Side-chain changes in a minibinder against a bacterial conserved domain protein

The target is a bacterial protein annotated as "Conserved domain protein", or possibly one domain of it: MRKNNFLLLAVLLLGFSGISQAEEKKAVYDLTSGDAEKIESRLLGGIKHIAEYYKQRGDEFKAVVAISGDSYQYFVEDIANSPFKHDAALLAHQRKLAPLLKELAEDYGVRFDMCGGGMKARKIKPESLYSFVHTDKIKPVYMIDWQNKGYAYMPLH

The starting binder is a helical design of 64 residues: MFDSFEEFLEEYLKTLKRIVDGIDVDENLAELERLEDWLAKNYPGEEYIALMQETFRKANELLK

Here is the predicted structure of the unmutated complex.
């Protein structure tokens, strides 16, 4: 009986050592594309697919989207009070993009970092953006800081 | 504009240094965007990925 209890304890200790080793996978997306279809499918759909892939394997996926180049308009929630107020194509794209953006931010924990300098240069008011968009740094600083934390570089141009 | 990646990289790092030093920040941010667009046009696809990764690696060395 005592010999069997020692073997059971040793097996349990070895099992515990192996159980808690979930990996954290991390990517920072350098979004510069102005192509709404690429953004919807390759970026947003792609992040969701990758997140589900890792979840099924017991891993966590952390994604950051750095917003610059030709992509700024797609992160404005209040288009009517923005420089893009007359862009009918943008309004149509928002109908598809808004629920995906909110899902990724709220349900998948995706972080969205807009270049604050580019926002200012385009006269975009921060209060017109989706509430989950951060604007406190410039794009090169976001990219360097995230990569220094081990985030893999994932560009979409 | 440039004859090589090395010429692009030199200009990118100078432009980034000016931004970090607070010199003409809005103009130099716009220049960084133009430089990245130039790179994407001249080294498309997988080349762009590799060269932008190297650019960010050099930028990190600069900003240490």

The site combines a largely nonpolar stretch of the target (I138, P140, M143, I144, Y153 and P155) with polar and charged residues such as D30, D70, Y72, R122 and K139. The binder meets it mainly through helices 2 and 3. All structures and binding outcomes here are a model's predictions, not measurements. Each variant is built on and compared with the parent sequence, meaning the best design up to that point.

1. Binder L16, in helix 1, rests against target P140, while L29, in helix 2, lies against target G117 and I138. What does L16A/L29R do? Result: predicted binding is weaker, and the parent sequence stays. The model cannot place this variant reliably on the target. Shrinking one nonpolar side chain and giving the other a charge could each be costly, but their effects cannot be separated.

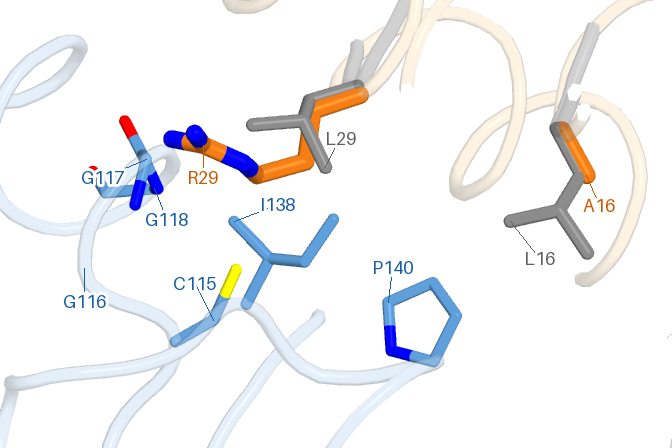
L16A/L29R is overlaid on the parent's pose, with old side chains in gray, new ones in orange and target residues, including G117, I138 and P140, in blue. Each close-up shows one of several predicted models, with close polar atoms joined by dashes; the text follows the consensus of the predictions, so the two can differ.

2. Binder R34, in helix 2, makes no consistent contact with the target. Does R34K matter? Result: predicted binding is essentially unchanged, and R34 is retained. Lysine finds no lasting partner either, so exchanging one positive side chain for another probably goes unnoticed by the target.

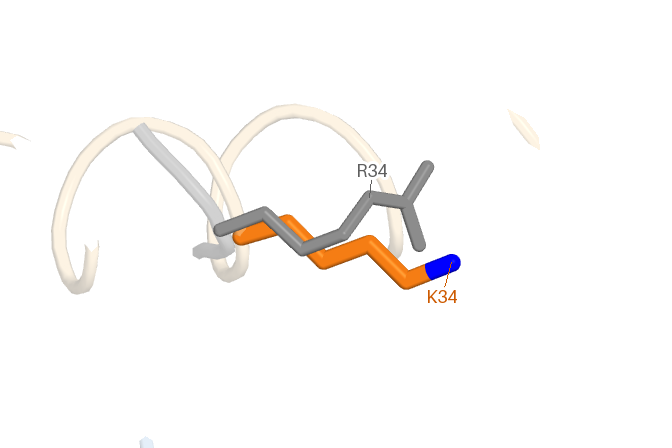
R34K is shown with no target residue near enough to draw.

3. In helix 3, binder F56 sits against target M143 and Y153. How does F56D fare? Result: the modelled interface deteriorates, and the change is dropped. No dependable bound arrangement emerges. A short, charged aspartate is probably a poor substitute for a broad ring covering methionine and tyrosine.

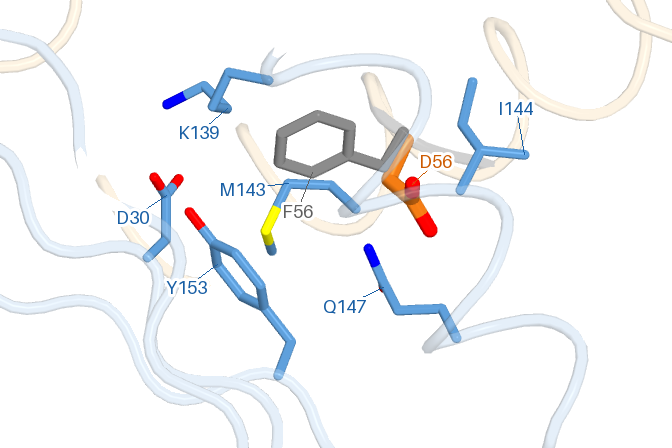
F56D is overlaid on the parent's pose near target D30, K139, M143 and Y153.

4. Binder Y48, also in helix 3, leans on target P155. What follows from Y48D? Result: weaker predicted binding, so tyrosine stays. The variant's position on the target is uncertain. Aromatic rings often pair well with proline, whereas aspartate offers little nonpolar surface and is costly to remove from water, which may explain the loss.

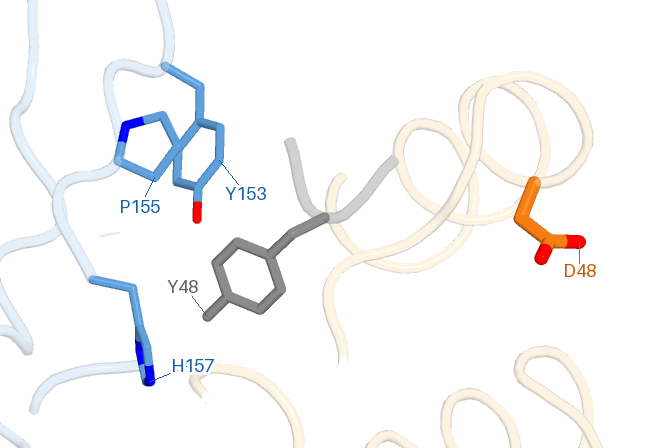
Y48D is overlaid on the parent's pose beside target Y153, P155 and H157.

5. One helical turn along, binder M52 touches target Y153. What is the effect of M52D? Result: this variant is predicted to bind more weakly and is set aside. The model settles on no trustworthy complex. The likely problem is that a carboxylate replaces a flexible, nonpolar chain able to mould itself to the target's ring.

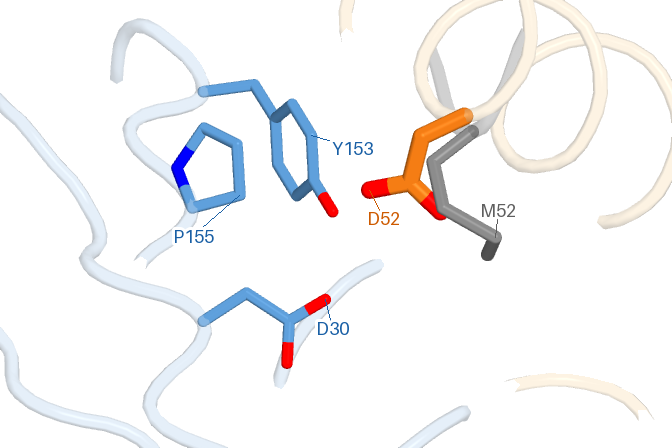
M52D is overlaid on the parent's pose near target D30, Y153 and P155.

6. Binder L29 contacts target G117 and I138 from helix 2. What happens with L29H? Result: predicted binding is much stronger, and this variant becomes the parent sequence. H29 keeps those neighbours and, in this model, also reaches target C115. Glycine leaves the target's backbone exposed, and a flat ring may lie against that surface more closely than branched leucine does.

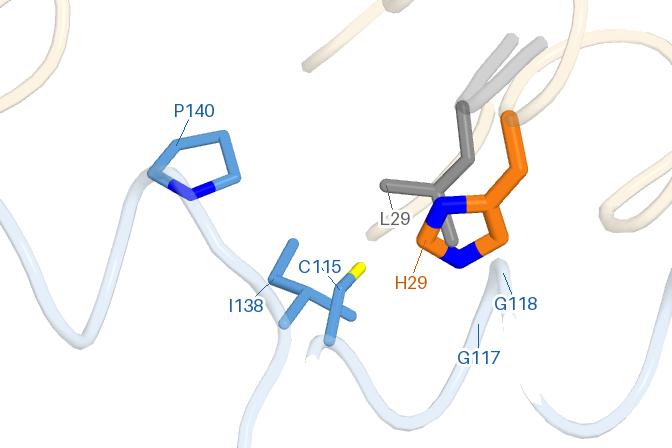
L29H is shown with target C115, G117, G118 and I138.

7. In the current parent sequence, binder Y48 touches target P155 and H157. How does Y48L compare? Result: the modelled interface deteriorates sharply, and Y48 is kept. Leucine still meets H157 but loses P155, although binder F56 gains contact with target K139. Taken with Y48D, this suggests that nonpolar character alone is insufficient and that the reach or flat face of tyrosine matters.

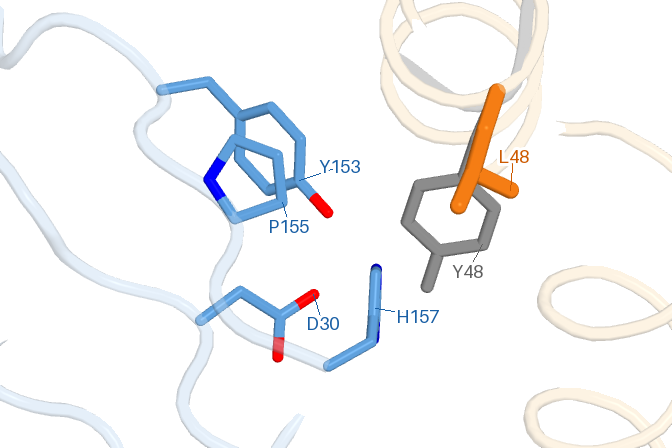
Y48L is shown with target Y153, P155 and H157.

8. Binder N60, near the end of helix 3, rests on target I144. What does N60E bring? Result: the modelled interface improves, and E60 joins the parent sequence. Glutamate keeps the I144 contact and hydrogen-bonds to target N148, as asparagine does in the starting model but not after L29H. Its extra length may make that bond easier to form. Elsewhere, binder D26 meets target A121, binder E33 meets target G69, and binder Q53 hydrogen-bonds to target Q147, while binder L16 and L32 ease away from target P140. Some of the benefit may therefore come from a shift in how the binder sits.

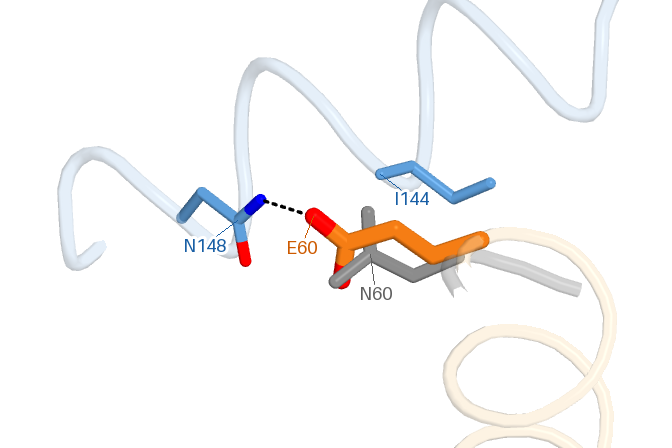
N60E is shown with target I144 and N148.

9. Neither A30 nor D37, both in binder helix 2, touches the target consistently. Does A30L/D37K make a difference? Result: predicted binding is stronger, and both changes are carried forward. L30 lies against target A121, K37 forms a salt bridge with target D70, and binder F56 picks up target K139. Added nonpolar contact and a complementary charge are both plausible contributors, but neither is tested alone.

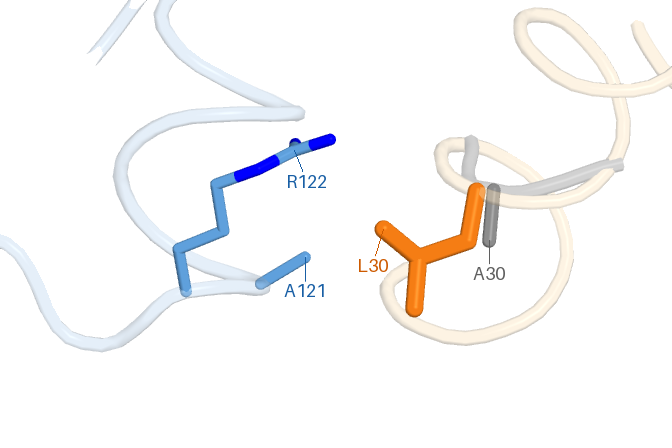
A30L is shown with target A121 and R122.

10. In helix 1, binder Y12 only grazes target P140, and L16 now just brushes target I138 and P140. What comes of Y12L/L16Y? Result: the modelled interface deteriorates, so the parent sequence stands. Y16 rests on P140, L12 has no regular partner, and binder F56 loses target K139. Binder E36 also moves away from the like charge of target D30. The paired changes may alter how helix 1 fits against the rest of the binder, though the contacts single out neither one.

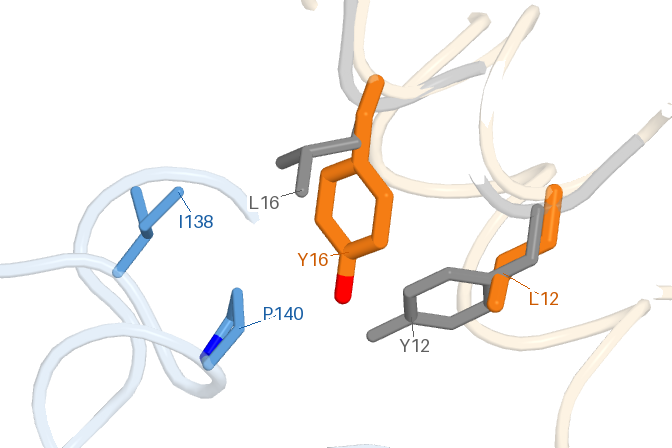
Y12L/L16Y is shown with target I138 and P140.

11. Binder I49, in helix 3, contacts target P155. How does the interface respond to I49R? Result: predicted binding holds about level, and I49 remains. Arginine touches P155 and also target Y153. Its long hydrocarbon stem can probably stand in for isoleucine, but the added contact brings no clear advantage.

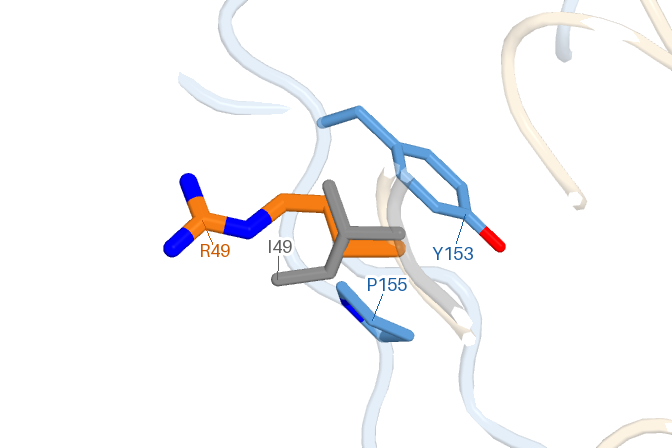
I49R is shown with target Y153 and P155.

12. Binder M52 lies against target Y153. What does M52Y do there? Result: predicted binding is much weaker, and methionine stays. Tyrosine still touches Y153, while binder L32 and E36 gain close contact with target P140 and K139, respectively. These contacts do not explain the loss. One possibility is that a bulky, rigid ring fits poorly in a space that suits flexible methionine.

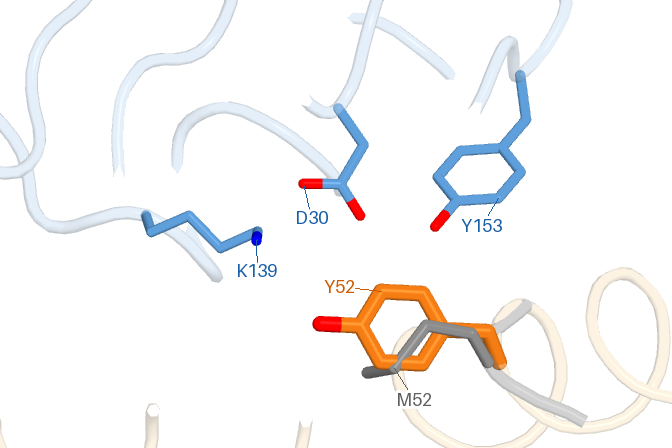
M52Y is shown with target D30, K139 and Y153.

13. Binder L16 makes only glancing contact with target I138 and P140. How does L16H fare? Result: the modelled interface deteriorates, and leucine is retained. Histidine settles against P140 and binder Y48 gains target Y153, but binder E33 no longer nestles against target Y72. As in the variant containing L16Y, a ring here makes closer contact with P140 while a contact elsewhere is lost, perhaps because it nudges the binder out of position.

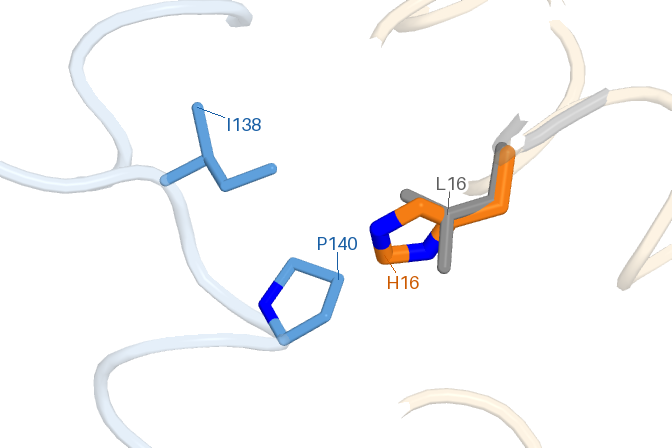
L16H is shown with target I138 and P140.

14. Binder E33, in helix 2, lies against target G69 and Y72, hydrogen-bonds to the G69 backbone and to Y72, and forms a salt bridge with target R122. What happens with E33K? Result: predicted binding becomes far weaker, and the change is rejected. The model finds no reliable placement for the variant. Lysine's side chain cannot accept those hydrogen bonds and would bring a positive charge toward R122, so the network probably comes apart.

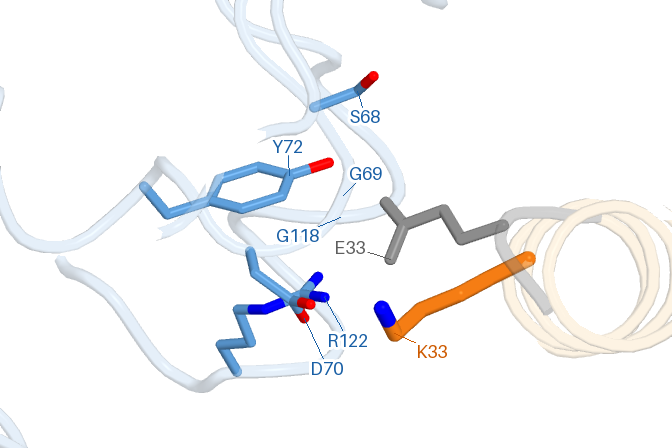
E33K is shown with target G69, D70, Y72 and R122.

15. Binder H29 currently touches target G117 and I138, while E60 rests on target I144 and hydrogen-bonds to target N148. What is the effect of H29F/E60D? Result: there is no appreciable change in predicted binding, and the parent sequence is kept. F29 contacts target C115, G117 and I138, and D60 preserves the interactions of glutamate, though binder E33 loses its close fit against target Y72. Each replacement plausibly retains the useful feature, a flat ring or a carboxylate, but opposing effects could also cancel.

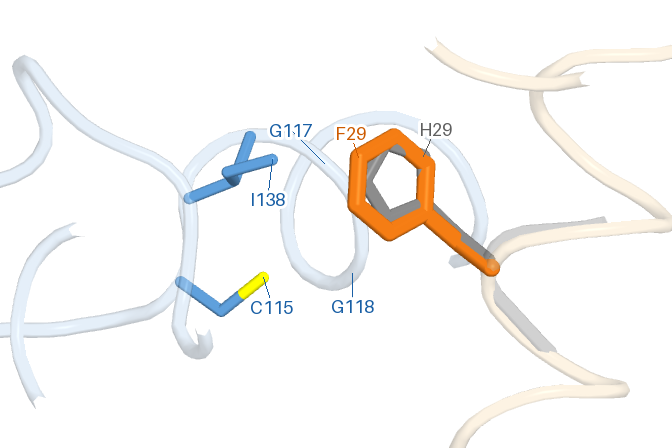
H29F is shown with target C115, G117, G118 and I138.

16. Binder E33 engages target G69, Y72 and R122, whereas A59, in helix 3, scarcely reaches target I144. What does E33H/A59L do? Result: the modelled interface deteriorates greatly, and neither change is kept. H33 touches target T32, G69 and D70 and hydrogen-bonds to D70, but the links to Y72 and R122 are gone. L59 only skims target P140 and I144. Binder L30 loses target A121, binder F56 loses target K139, and binder E36 moves away from target D30. Given the E33K result, losing glutamate is the likelier cause, although A59L may contribute.

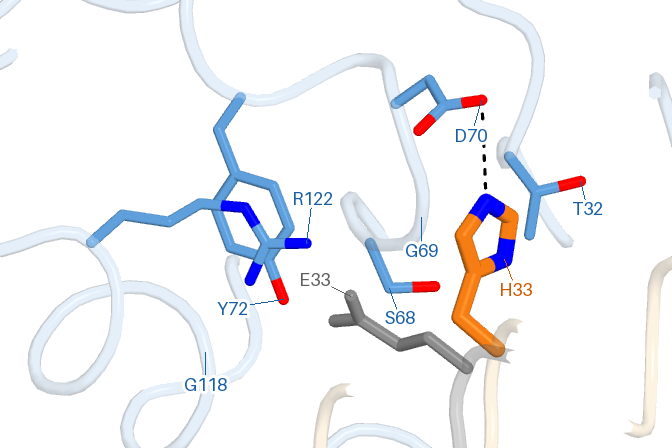
E33H is shown with target T32, G69, D70, Y72 and R122.

17. Binder A40, in helix 2, touches target H157, and E60 meets target I144 and N148. How does A40L/E60M compare? Result: weaker binding is predicted, leaving the parent sequence in place. L40 still touches H157 and M60 still touches I144, but the hydrogen bond to N148 disappears, as does the snug contact of binder E33 with target Y72. The missing bond is a reasonable explanation, though extra bulk at position 40 cannot be excluded.

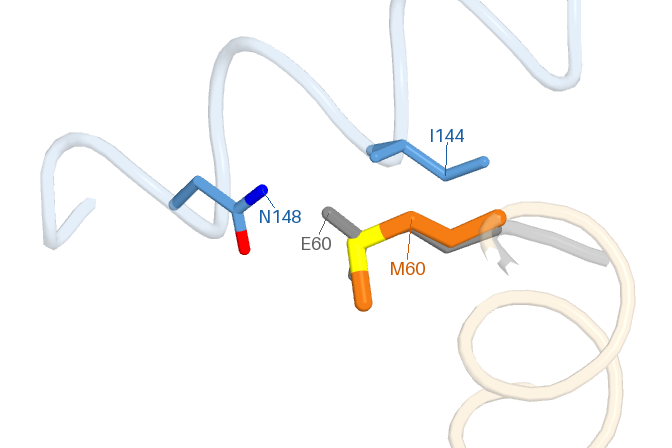
E60M is shown with target I144 and N148.

18. Binder F56 now sits among target K139, P140, M143 and Y153. What follows from F56Y? Result: predicted binding is about the same, so F56 stays. Tyrosine keeps the contacts with P140, M143 and Y153 and hydrogen-bonds to target D30 and K139. The ring probably does most of the work, and the new bonds may only repay the cost of taking the hydroxyl out of water.

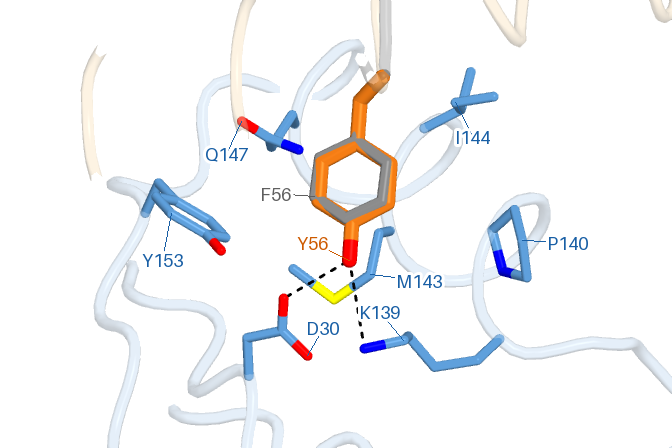
F56Y is shown with target D30, K139, P140, M143 and Y153.

The best design overall is variant 9, which carries L29H/A30L/D37K/N60E and has much stronger predicted binding than the start. Its sequence is: MFDSFEEFLEEYLKTLKRIVDGIDVDENHLELERLEKWLAKNYPGEEYIALMQETFRKAEELLK

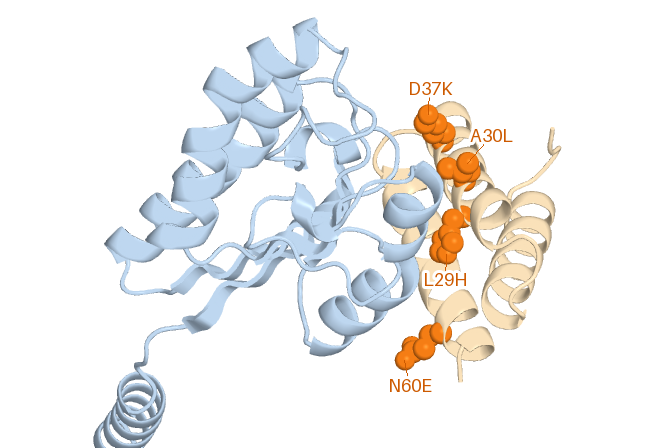
The whole final complex is shown with the target in pale blue, the binder in pale orange and the side chains that differ from the start as orange spheres.

What does this target want from a binder? Along helix 2, the predictions favor glutamate at position 33, where it links target G69, Y72 and R122. They also favor a flat ring at 29 against target G117 and I138: histidine has the direct evidence, and phenylalanine appears acceptable. Leucine at 30 and lysine at 37, facing target A121 and D70, are favored as a pair. Binder E36 supplies a salt bridge to target K139, though no variant tests its importance.

Along helix 3, the predictions favor tyrosine at 48 against target P155 and H157, flexible methionine at 52 against target Y153, and phenylalanine or tyrosine at 56 over target M143 and Y153. Position 60 appears to suit a carboxylate that can hydrogen-bond to target N148, while 49 accepts either isoleucine or arginine.

The models argue against replacing binder E33 with lysine or histidine, placing aspartate at 48, 52 or 56, shortening 48 to leucine, or enlarging 52 to tyrosine. Neither variant with a ring at 16 is favored. Several variants gain contacts with no gain in predicted binding, so a new contact is best judged alongside what happens across the rest of the interface.